Target, a GreA/GreB family elongation factor from Pseudomonadota: MIYLTENGFKRLQSLLQKKQEEYDQVRAARQAAFELSGDGWHDNPEFNRQQQMEASLNHTIKELTDRLAQARLVVITEGARPVGEVAIGSWVSISRWNVRGNERIDEQWEIVGFDETDADCRQIAYNAPLAKAIMGLKTGDLSEELSLGNQTWEIEITALSKNKPSIHSN

Starting minibinder, 74 residues: QSELEIIFEYIKLQKDTIRSLIESGFDDKEMIRNLYENFVELVEQYLENADEDDEYDDEIEEIVEKLKDALESQ

Folding the sequences together gives this model.
Amino acid sequence: MIYLTENGFKRLQSLLQKKQEEYDQVRAARQAAFELSGDGWHDNPEFNRQQQMEASLNHTIKELTDRLAQARLVVITEGARPVGEVAIGSWVSISRWNVRGNERIDEQWEIVGFDETDADCRQIAYNAPLAKAIMGLKTGDLSEELSLGNQTWEIEITALSKNKPSIHSN
Amino acid sequence: QSELEIIFEYIKLQKDTIRSLIESGFDDKEMIRNLYENFVELVEQYLENADEDDEYDDEIEEIVEKLKDALESQ
């Protein structure tokens, strides 16, 4: 079972639909190649190529369908983001420091669905290593040590916000 | 209310996805049934949050029955 936001669900459904359309086109091309050969007894490279593409698309469609069947919707609503502990939908402020280089980084992240990380939008999937280390923590809590990018980090939860910060915090 | 409208949108999205798989002749019928079970869980999530007089109850019931019939006839 995996959790997806609205965007994750919509993206997955759209990809599945696209692959189904490609699958239908490949099946039609395979049939056309079969009919042009006339008997199918001799080598038919176009038919064989389309058949291989068909099998690959069928496998992809099965994988996407299985992922949709495992997925559960998480609704993220502004003003109602989790603040009792870090959870899917939290807007979390952290302060992290490496134990080796005396480096300190203050960051803000939105915790989003399975594999939905988009760093440009400050979104991190709940299954990403950083998010895993802080899930369930409360404001003021410290994480266990996290190995990330050749360094070991400790993370403090400095805030949990009901709302995504406004343009003022850009 | 906003949450109910969002869940209802995804009930319709899953309905369209399942219908598309059936209409395309997708050969893994067990996977279609598994996706239908996920759809049922979305409906249950909606009903847990909805009042008895919710305006979408009739539409949801119709969607469920149509998908059930389509699954049984494939």
């Amino acid at each position: 079972m995996i959790y997806l936001t609205e965007n994750g669900f919509k993206r997955l459904q759209s990809l599945l639909q696209k692959k189904q359309e490609e699958y239908d086109q490949v099946r039609a091309a395979r049939q056309a190649a079969f009919e042009l050969s006339g008997d199918g007894w001799h080598d038919n490279p176009e038919f064989n190529r389309q058949q291989q593409m068909e099998a690959s698309l069928n496998h992809t469609i099965k994988e996407l369908t299985d992922r949709l069947a495992q997925a559960r919707l998480v609704v993220i609503t502004e003003g109602a983001r989790p603040v009792g502990e870090v959870a899917i939908g939290s807007w979390v402020s952290i302060s992290r420091w490496n134990v080796r280089g005396n480096e300190r980084i203050d960051e803000q992240w939105e915790i989003v669905g399975f594999d939905e990380t988009d760093a440009d939008c400050r979104q991190i999937a709940y299954n990403a290593p950083l998010a895993k280390a802080i899930m369930g923590l409360k404001t003021g809590d410290l994480s266990e040590e996290l190995s990330l990018g050749n360094q070991t980090w400790e993370i403090e939860i400095t805030a949990l916000s009901k709302n995504k910060p406004s343009i003022h915090s850009n | 209310q906003s949450e109910l409208e969002i869940i209802f949108e995804y009930i319709k999205l899953q309905k369209d996805t399942i219908r598309s798989l059936i209409e395309s002749g997708f050969d893994d019928k067990e996977m279609i049934r598994n996706l239908y079970e996920n759809f049922v869980e979305l409906v249950e999530q909606y009903l847990e949050n909805a009042d008895e007089d919710d305006e979408y109850d009739d539409e949801i019931e119709e969607i469920v029955e149509k998908l059930k019939d389509a699954l049984e006839s494939q």

The site comprised a helical surface of the target, including E6 to D24 and N58 to A69, and the strand and loop from A71 to T77. The binder met it with its first two helices and their connecting loop. All structures were computer models, and all binding effects were predicted from them rather than measured. Each variant was made from, and compared with, the best design so far, termed the incumbent. Mutated positions refer to the binder.

The first variant changed F to Y at position 26, a loop residue that rested against target I61 and K62. The result was a large predicted loss, with no reliable bound arrangement. The contacts did not explain why one added hydroxyl had such an effect.

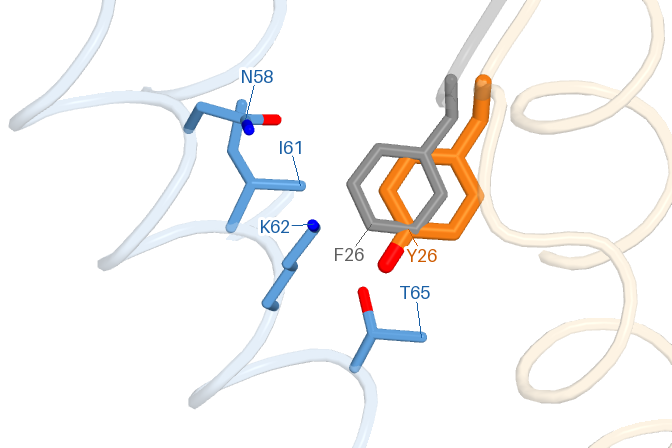
F to Y at position 26 near target I61, K62 and T65, with the old side chain gray, the new one orange and target residues blue. Dashes in these pictures mark polar contacts in a single prediction; the description keeps to bonds found in a majority of the models.

S to A at position 73 altered a helix 3 residue that had no lasting contact with the target. Predicted affinity was essentially unchanged. Alanine likewise made no contact, and the mutation was dropped.

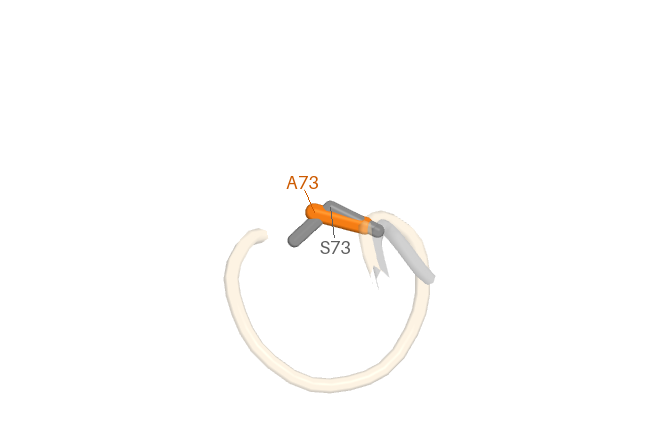
S to A at position 73, with no target residue close enough to draw.

Q to R at position 1 replaced the N-terminal residue, which did not engage the target. The modelled interaction got stronger, and this variant became the incumbent. Arginine formed a salt bridge with target E6, which probably outweighed its proximity to the positive target K10.

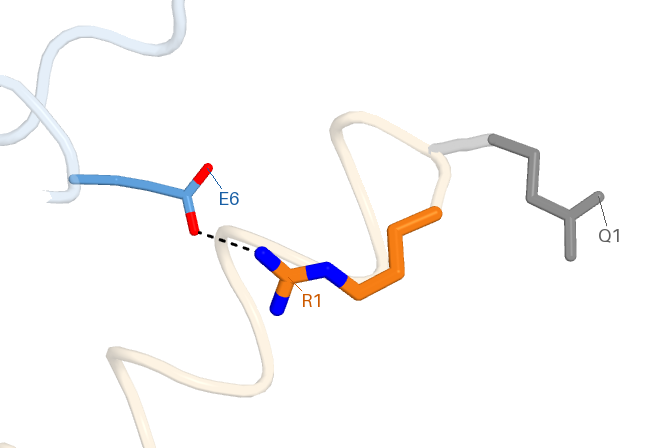
Q to R at position 1 beside target E6, with the old binder overlaid on the new pose.

Next, S to D at position 24 was paired with L to M at position 35. The serine, in helix 1, hydrogen-bonded through its backbone to target R27; the leucine, in helix 2, lay against target L68 and A69. The pair was expected to reduce affinity and was discarded. Methionine kept the leucine's partners and aspartate hydrogen-bonded to target Q20, while neighboring contacts rearranged. An acid near target D24 may have been unfavorable, but neither mutation was isolated.

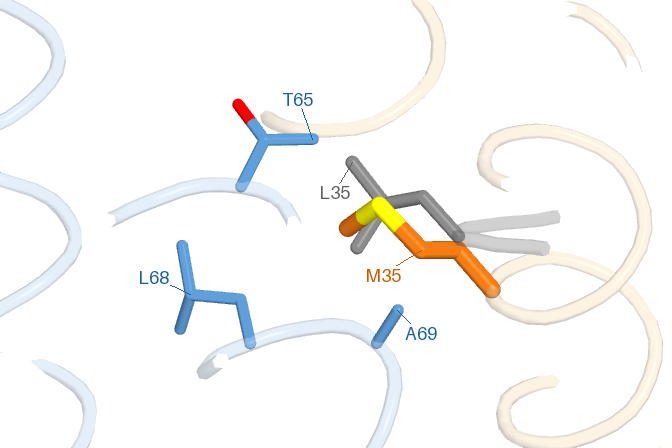
L to M at position 35 with target T65, L68 and A69.

Another variant combined T to Q at position 17 with N to L at position 34. The threonine grazed target Q13, L16, Q20 and L68, and the asparagine grazed target A69. No clear predicted gain or loss followed, so the incumbent stood. Glutamine met target L16 and hydrogen-bonded to Q20, while leucine remained marginal. Contacts lost by binder Q14 and M31 may have offset the new ones.

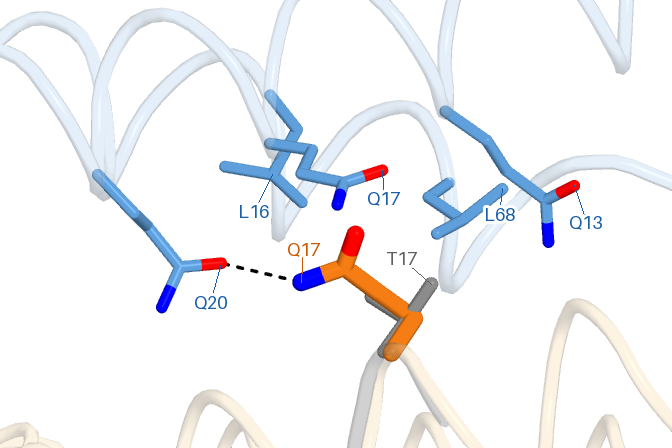
T to Q at position 17 with target Q13, L16, Q20 and L68.

Y to K at position 10 came with M to Q at position 31. The tyrosine lay against target E6, F9, K10 and L73, and the methionine against target K62, T65 and D66. This variant was expected to be a much weaker binder and was rejected. No dependable pose emerged, plausibly because packing residues in both binding helices had become more polar at once.

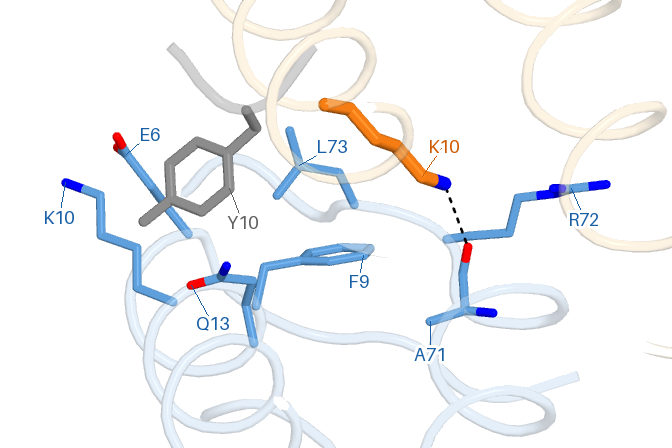
Y to K at position 10 with target E6, F9, K10 and L73.

E to G at position 9 and L to A at position 13 trimmed helix 1, where the glutamate sat near the like-charged target E6 and the leucine touched target Q13. The modelled interaction was about as strong as before, and neither was kept. Glycine made no contact and alanine only brushed Q13, so relief of repulsion may have been cancelled by poorer packing or a less stable helix.

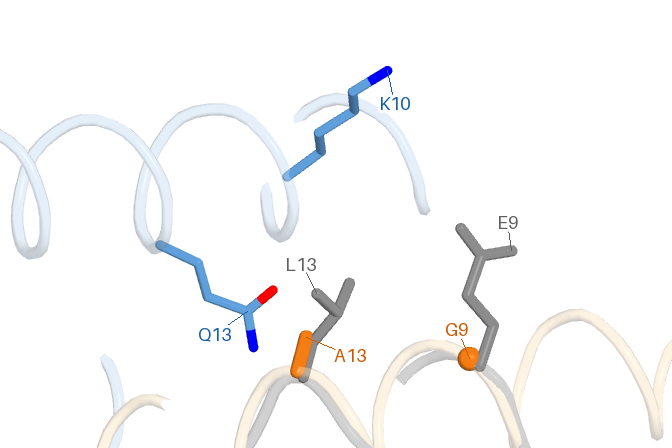
L to A at position 13 and E to G at position 9, with target K10 and Q13.

S to W at position 24 was then tested with N to I at position 34, replacing the serine whose backbone bonded to target R27 and the asparagine at the edge of target A69. This produced a predicted gain and a new incumbent. Tryptophan lay against target Q20, Y23 and I61 and hydrogen-bonded to target D24, whereas isoleucine stayed peripheral. A broad ring with a hydrogen-bond donor plausibly suited this mixed surface, although its contribution was not tested separately.

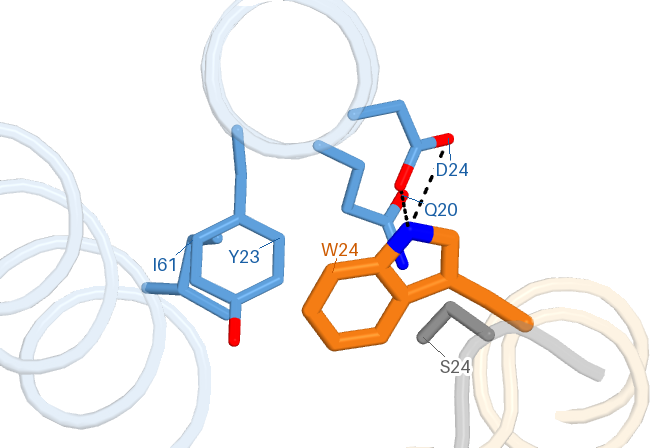
S to W at position 24 with target Q20, Y23, D24 and I61.

D to E at position 28 lengthened a loop residue with no persistent target contact. Affinity was expected to fall sharply, and the mutation was rejected. The complex could not be modelled reliably. Contacts offered no explanation, though aspartate may have supported the loop by capping the start of helix 2.

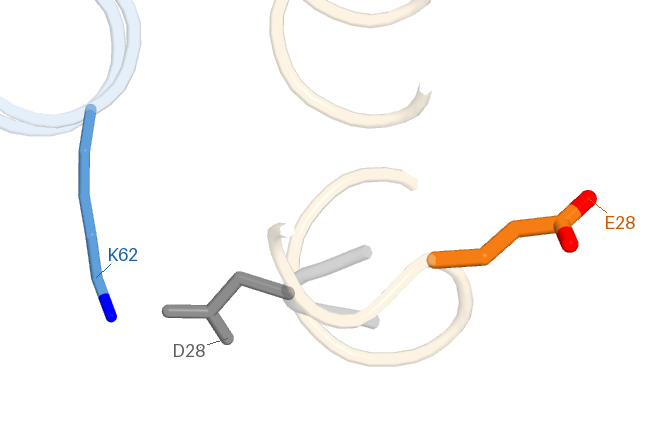
D to E at position 28 near target K62, with the variant overlaid on the earlier design's pose.

I to V at position 6, where isoleucine touched target E6 and V75, was combined with D to K at the noncontacting position 28. A large predicted loss left the incumbent in place. Again no convincing pose was found. Since replacing binder D28 alone had done the same, the valine could not be judged.

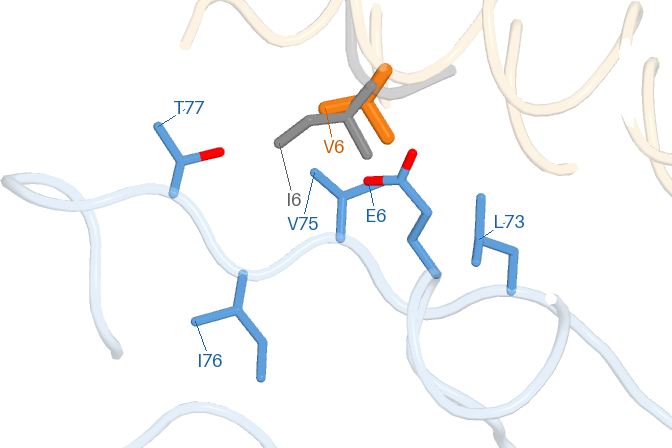
I to V at position 6 with target E6, L73 and V75.

E to S at position 9 was accompanied by Y to H at position 56. The glutamate faced the acidic target E6, and the helix 3 tyrosine had no stable target contact. The pair was expected to enhance affinity, and both mutations were carried forward. Serine hydrogen-bonded to target E6, while histidine made no contact. Exchanging repulsion for a hydrogen bond, which glycine's lack of a side chain had not allowed, was the likeliest reason, though a role for histidine was not excluded.

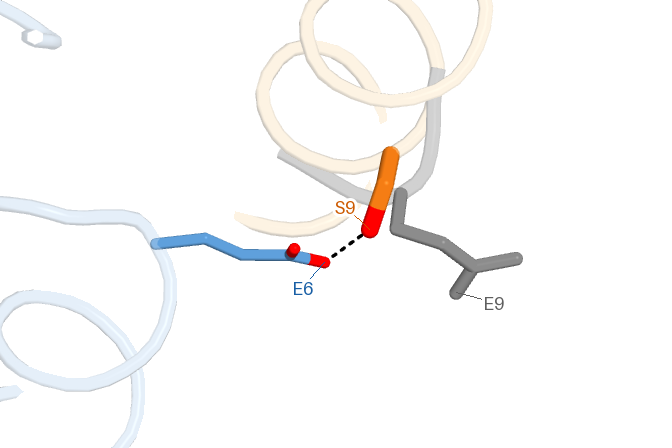
E to S at position 9 beside target E6.

The next variant carried L to F at position 13 and D to P at position 16. The leucine now leaned on target K10, and the aspartate skimmed target Q13. The modelled interaction got far weaker, and both were discarded. No credible pose remained. Proline probably disrupted helix 1, although crowding by phenylalanine was also possible.

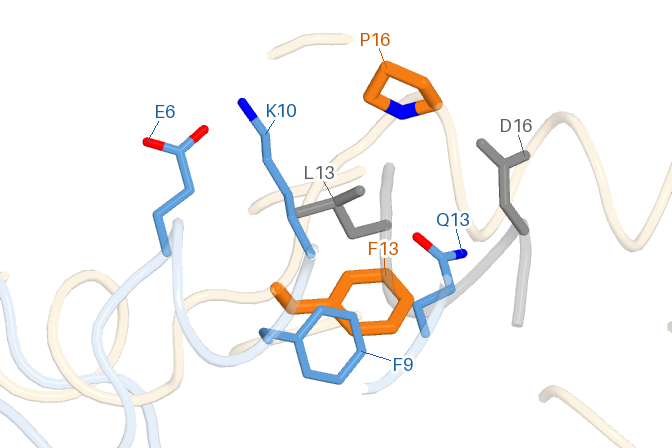
L to F at position 13 and D to P at position 16 near target K10 and Q13, overlaid on the earlier design's pose.

R to K at position 1 was joined by F to L at position 26. The arginine paired with target E6, and the phenylalanine covered target I61, K62 and T65. This variant was expected to be a weaker binder and was not adopted. Lysine preserved the salt bridge, though near target K10, while leucine lost I61 and only grazed K62 and T65. Loss of the ring's packing thus seemed the more likely cause.

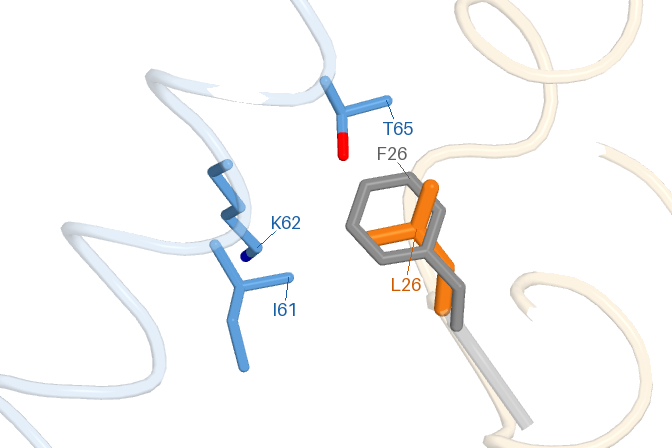
F to L at position 26 with target I61, K62 and T65.

D to K at position 16, on the fringe of target Q13, was tried with E to P at position 52, a loop residue with no target contact. Predicted affinity hardly moved, and the incumbent was retained. Lysine settled against Q13, apparently to little benefit, and proline made no contact.

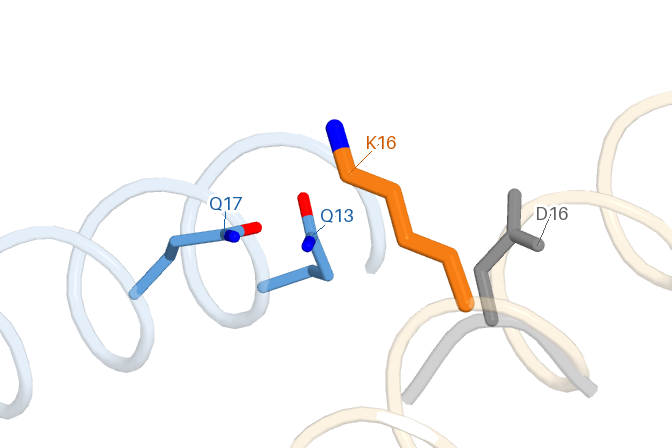
D to K at position 16 with target Q13 and Q17.

F to Y at position 26 was revisited in the current incumbent, where the ring contacted target I61, K62 and T65. This time the predicted effect was neutral, and phenylalanine stayed. Tyrosine gave up I61 but kept the other partners and hydrogen-bonded to T65. Tolerance evidently depended on the surrounding sequence, perhaps because binder W24 now also held I61.

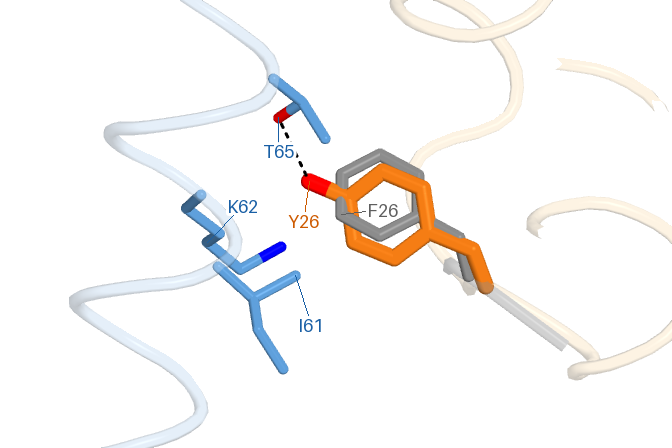
F to Y at position 26 with target I61, K62 and T65.

E to P at position 52 was then made alone, at the same noncontacting loop site. The modelled interaction was much the same, and the mutation was not kept. Proline stayed clear of the target, and the loop appeared to accommodate it.

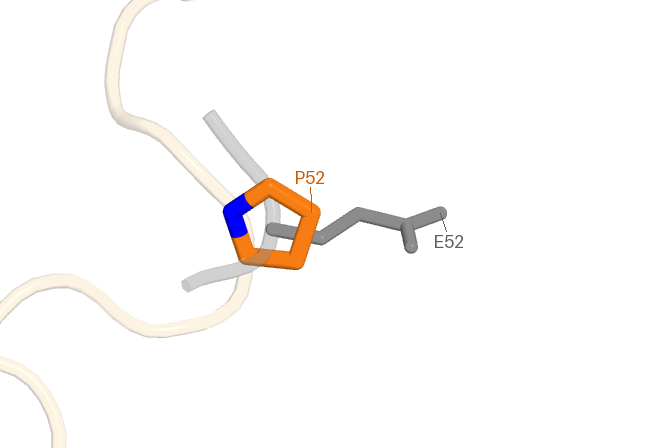
E to P at position 52, with no target residue within drawing range.

L to I at position 35 reshaped the side chain lying against target L68 and A69. It gave a predicted gain and replaced the incumbent. Isoleucine kept both partners, while binder I34 now packed against target A69 and binder S9 against target E6. Its different branching may have seated the helices more snugly.

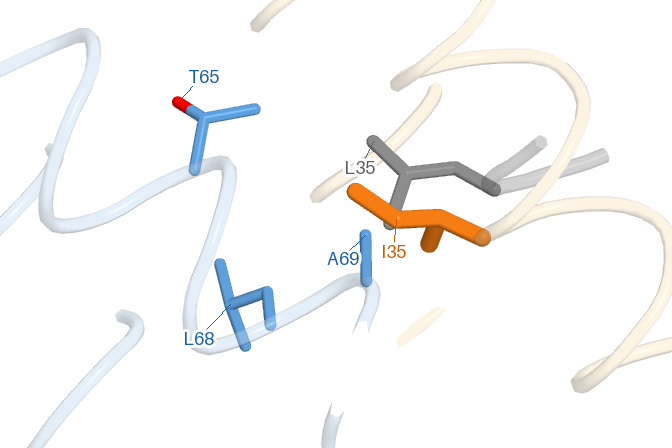
L to I at position 35 with target T65, L68 and A69.

That variant was the best overall, with a confidently modelled interface and a large predicted gain over the start. It had acquired R1, S9, W24, I34, I35 and H56.

Final sequence: RSELEIIFSYIKLQKDTIRSLIEWGFDDKEMIRIIYENFVELVEQYLENADEDDEHDDEIEEIVEKLKDALESQ

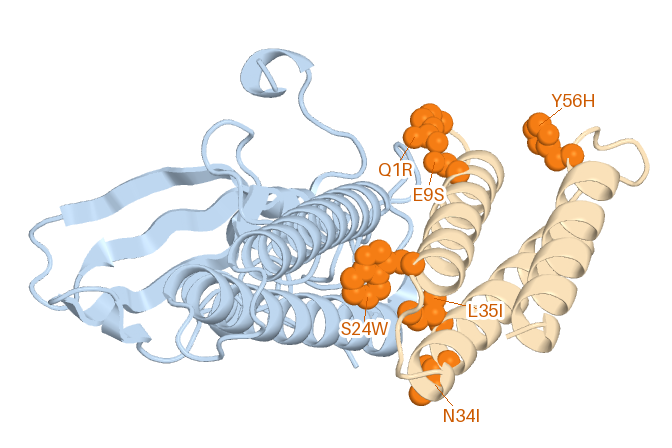
The final complex, with the target pale blue, the binder pale orange and side chains that differ from the start as orange spheres.

Overall, the predictions favored a nonpolar center with complementary polar edges. The preferred binder placed tryptophan at position 24 against target Q20, Y23, D24 and I61, an aromatic ring at 26 over target I61, K62 and T65, and isoleucine at 35 on target L68 and A69. It retained Y10 against target F9 and L73, I6 against target V75, M31 against target T65 and D66, and the salt bridge from D27 to target K62, although these were not varied individually. Near target E6, the predictions favored a positive residue at position 1 and a small hydrogen-bonding residue at 9 in place of an acid.

The predictions disfavored replacing binder D28, despite its lack of contacts. On the evidence of paired mutations, they also argued against polar replacements at positions 10 and 31, loss of the ring at 26, and proline within helix 1. The mutations tested at the noncontacting positions 52 and 73 offered no predicted benefit.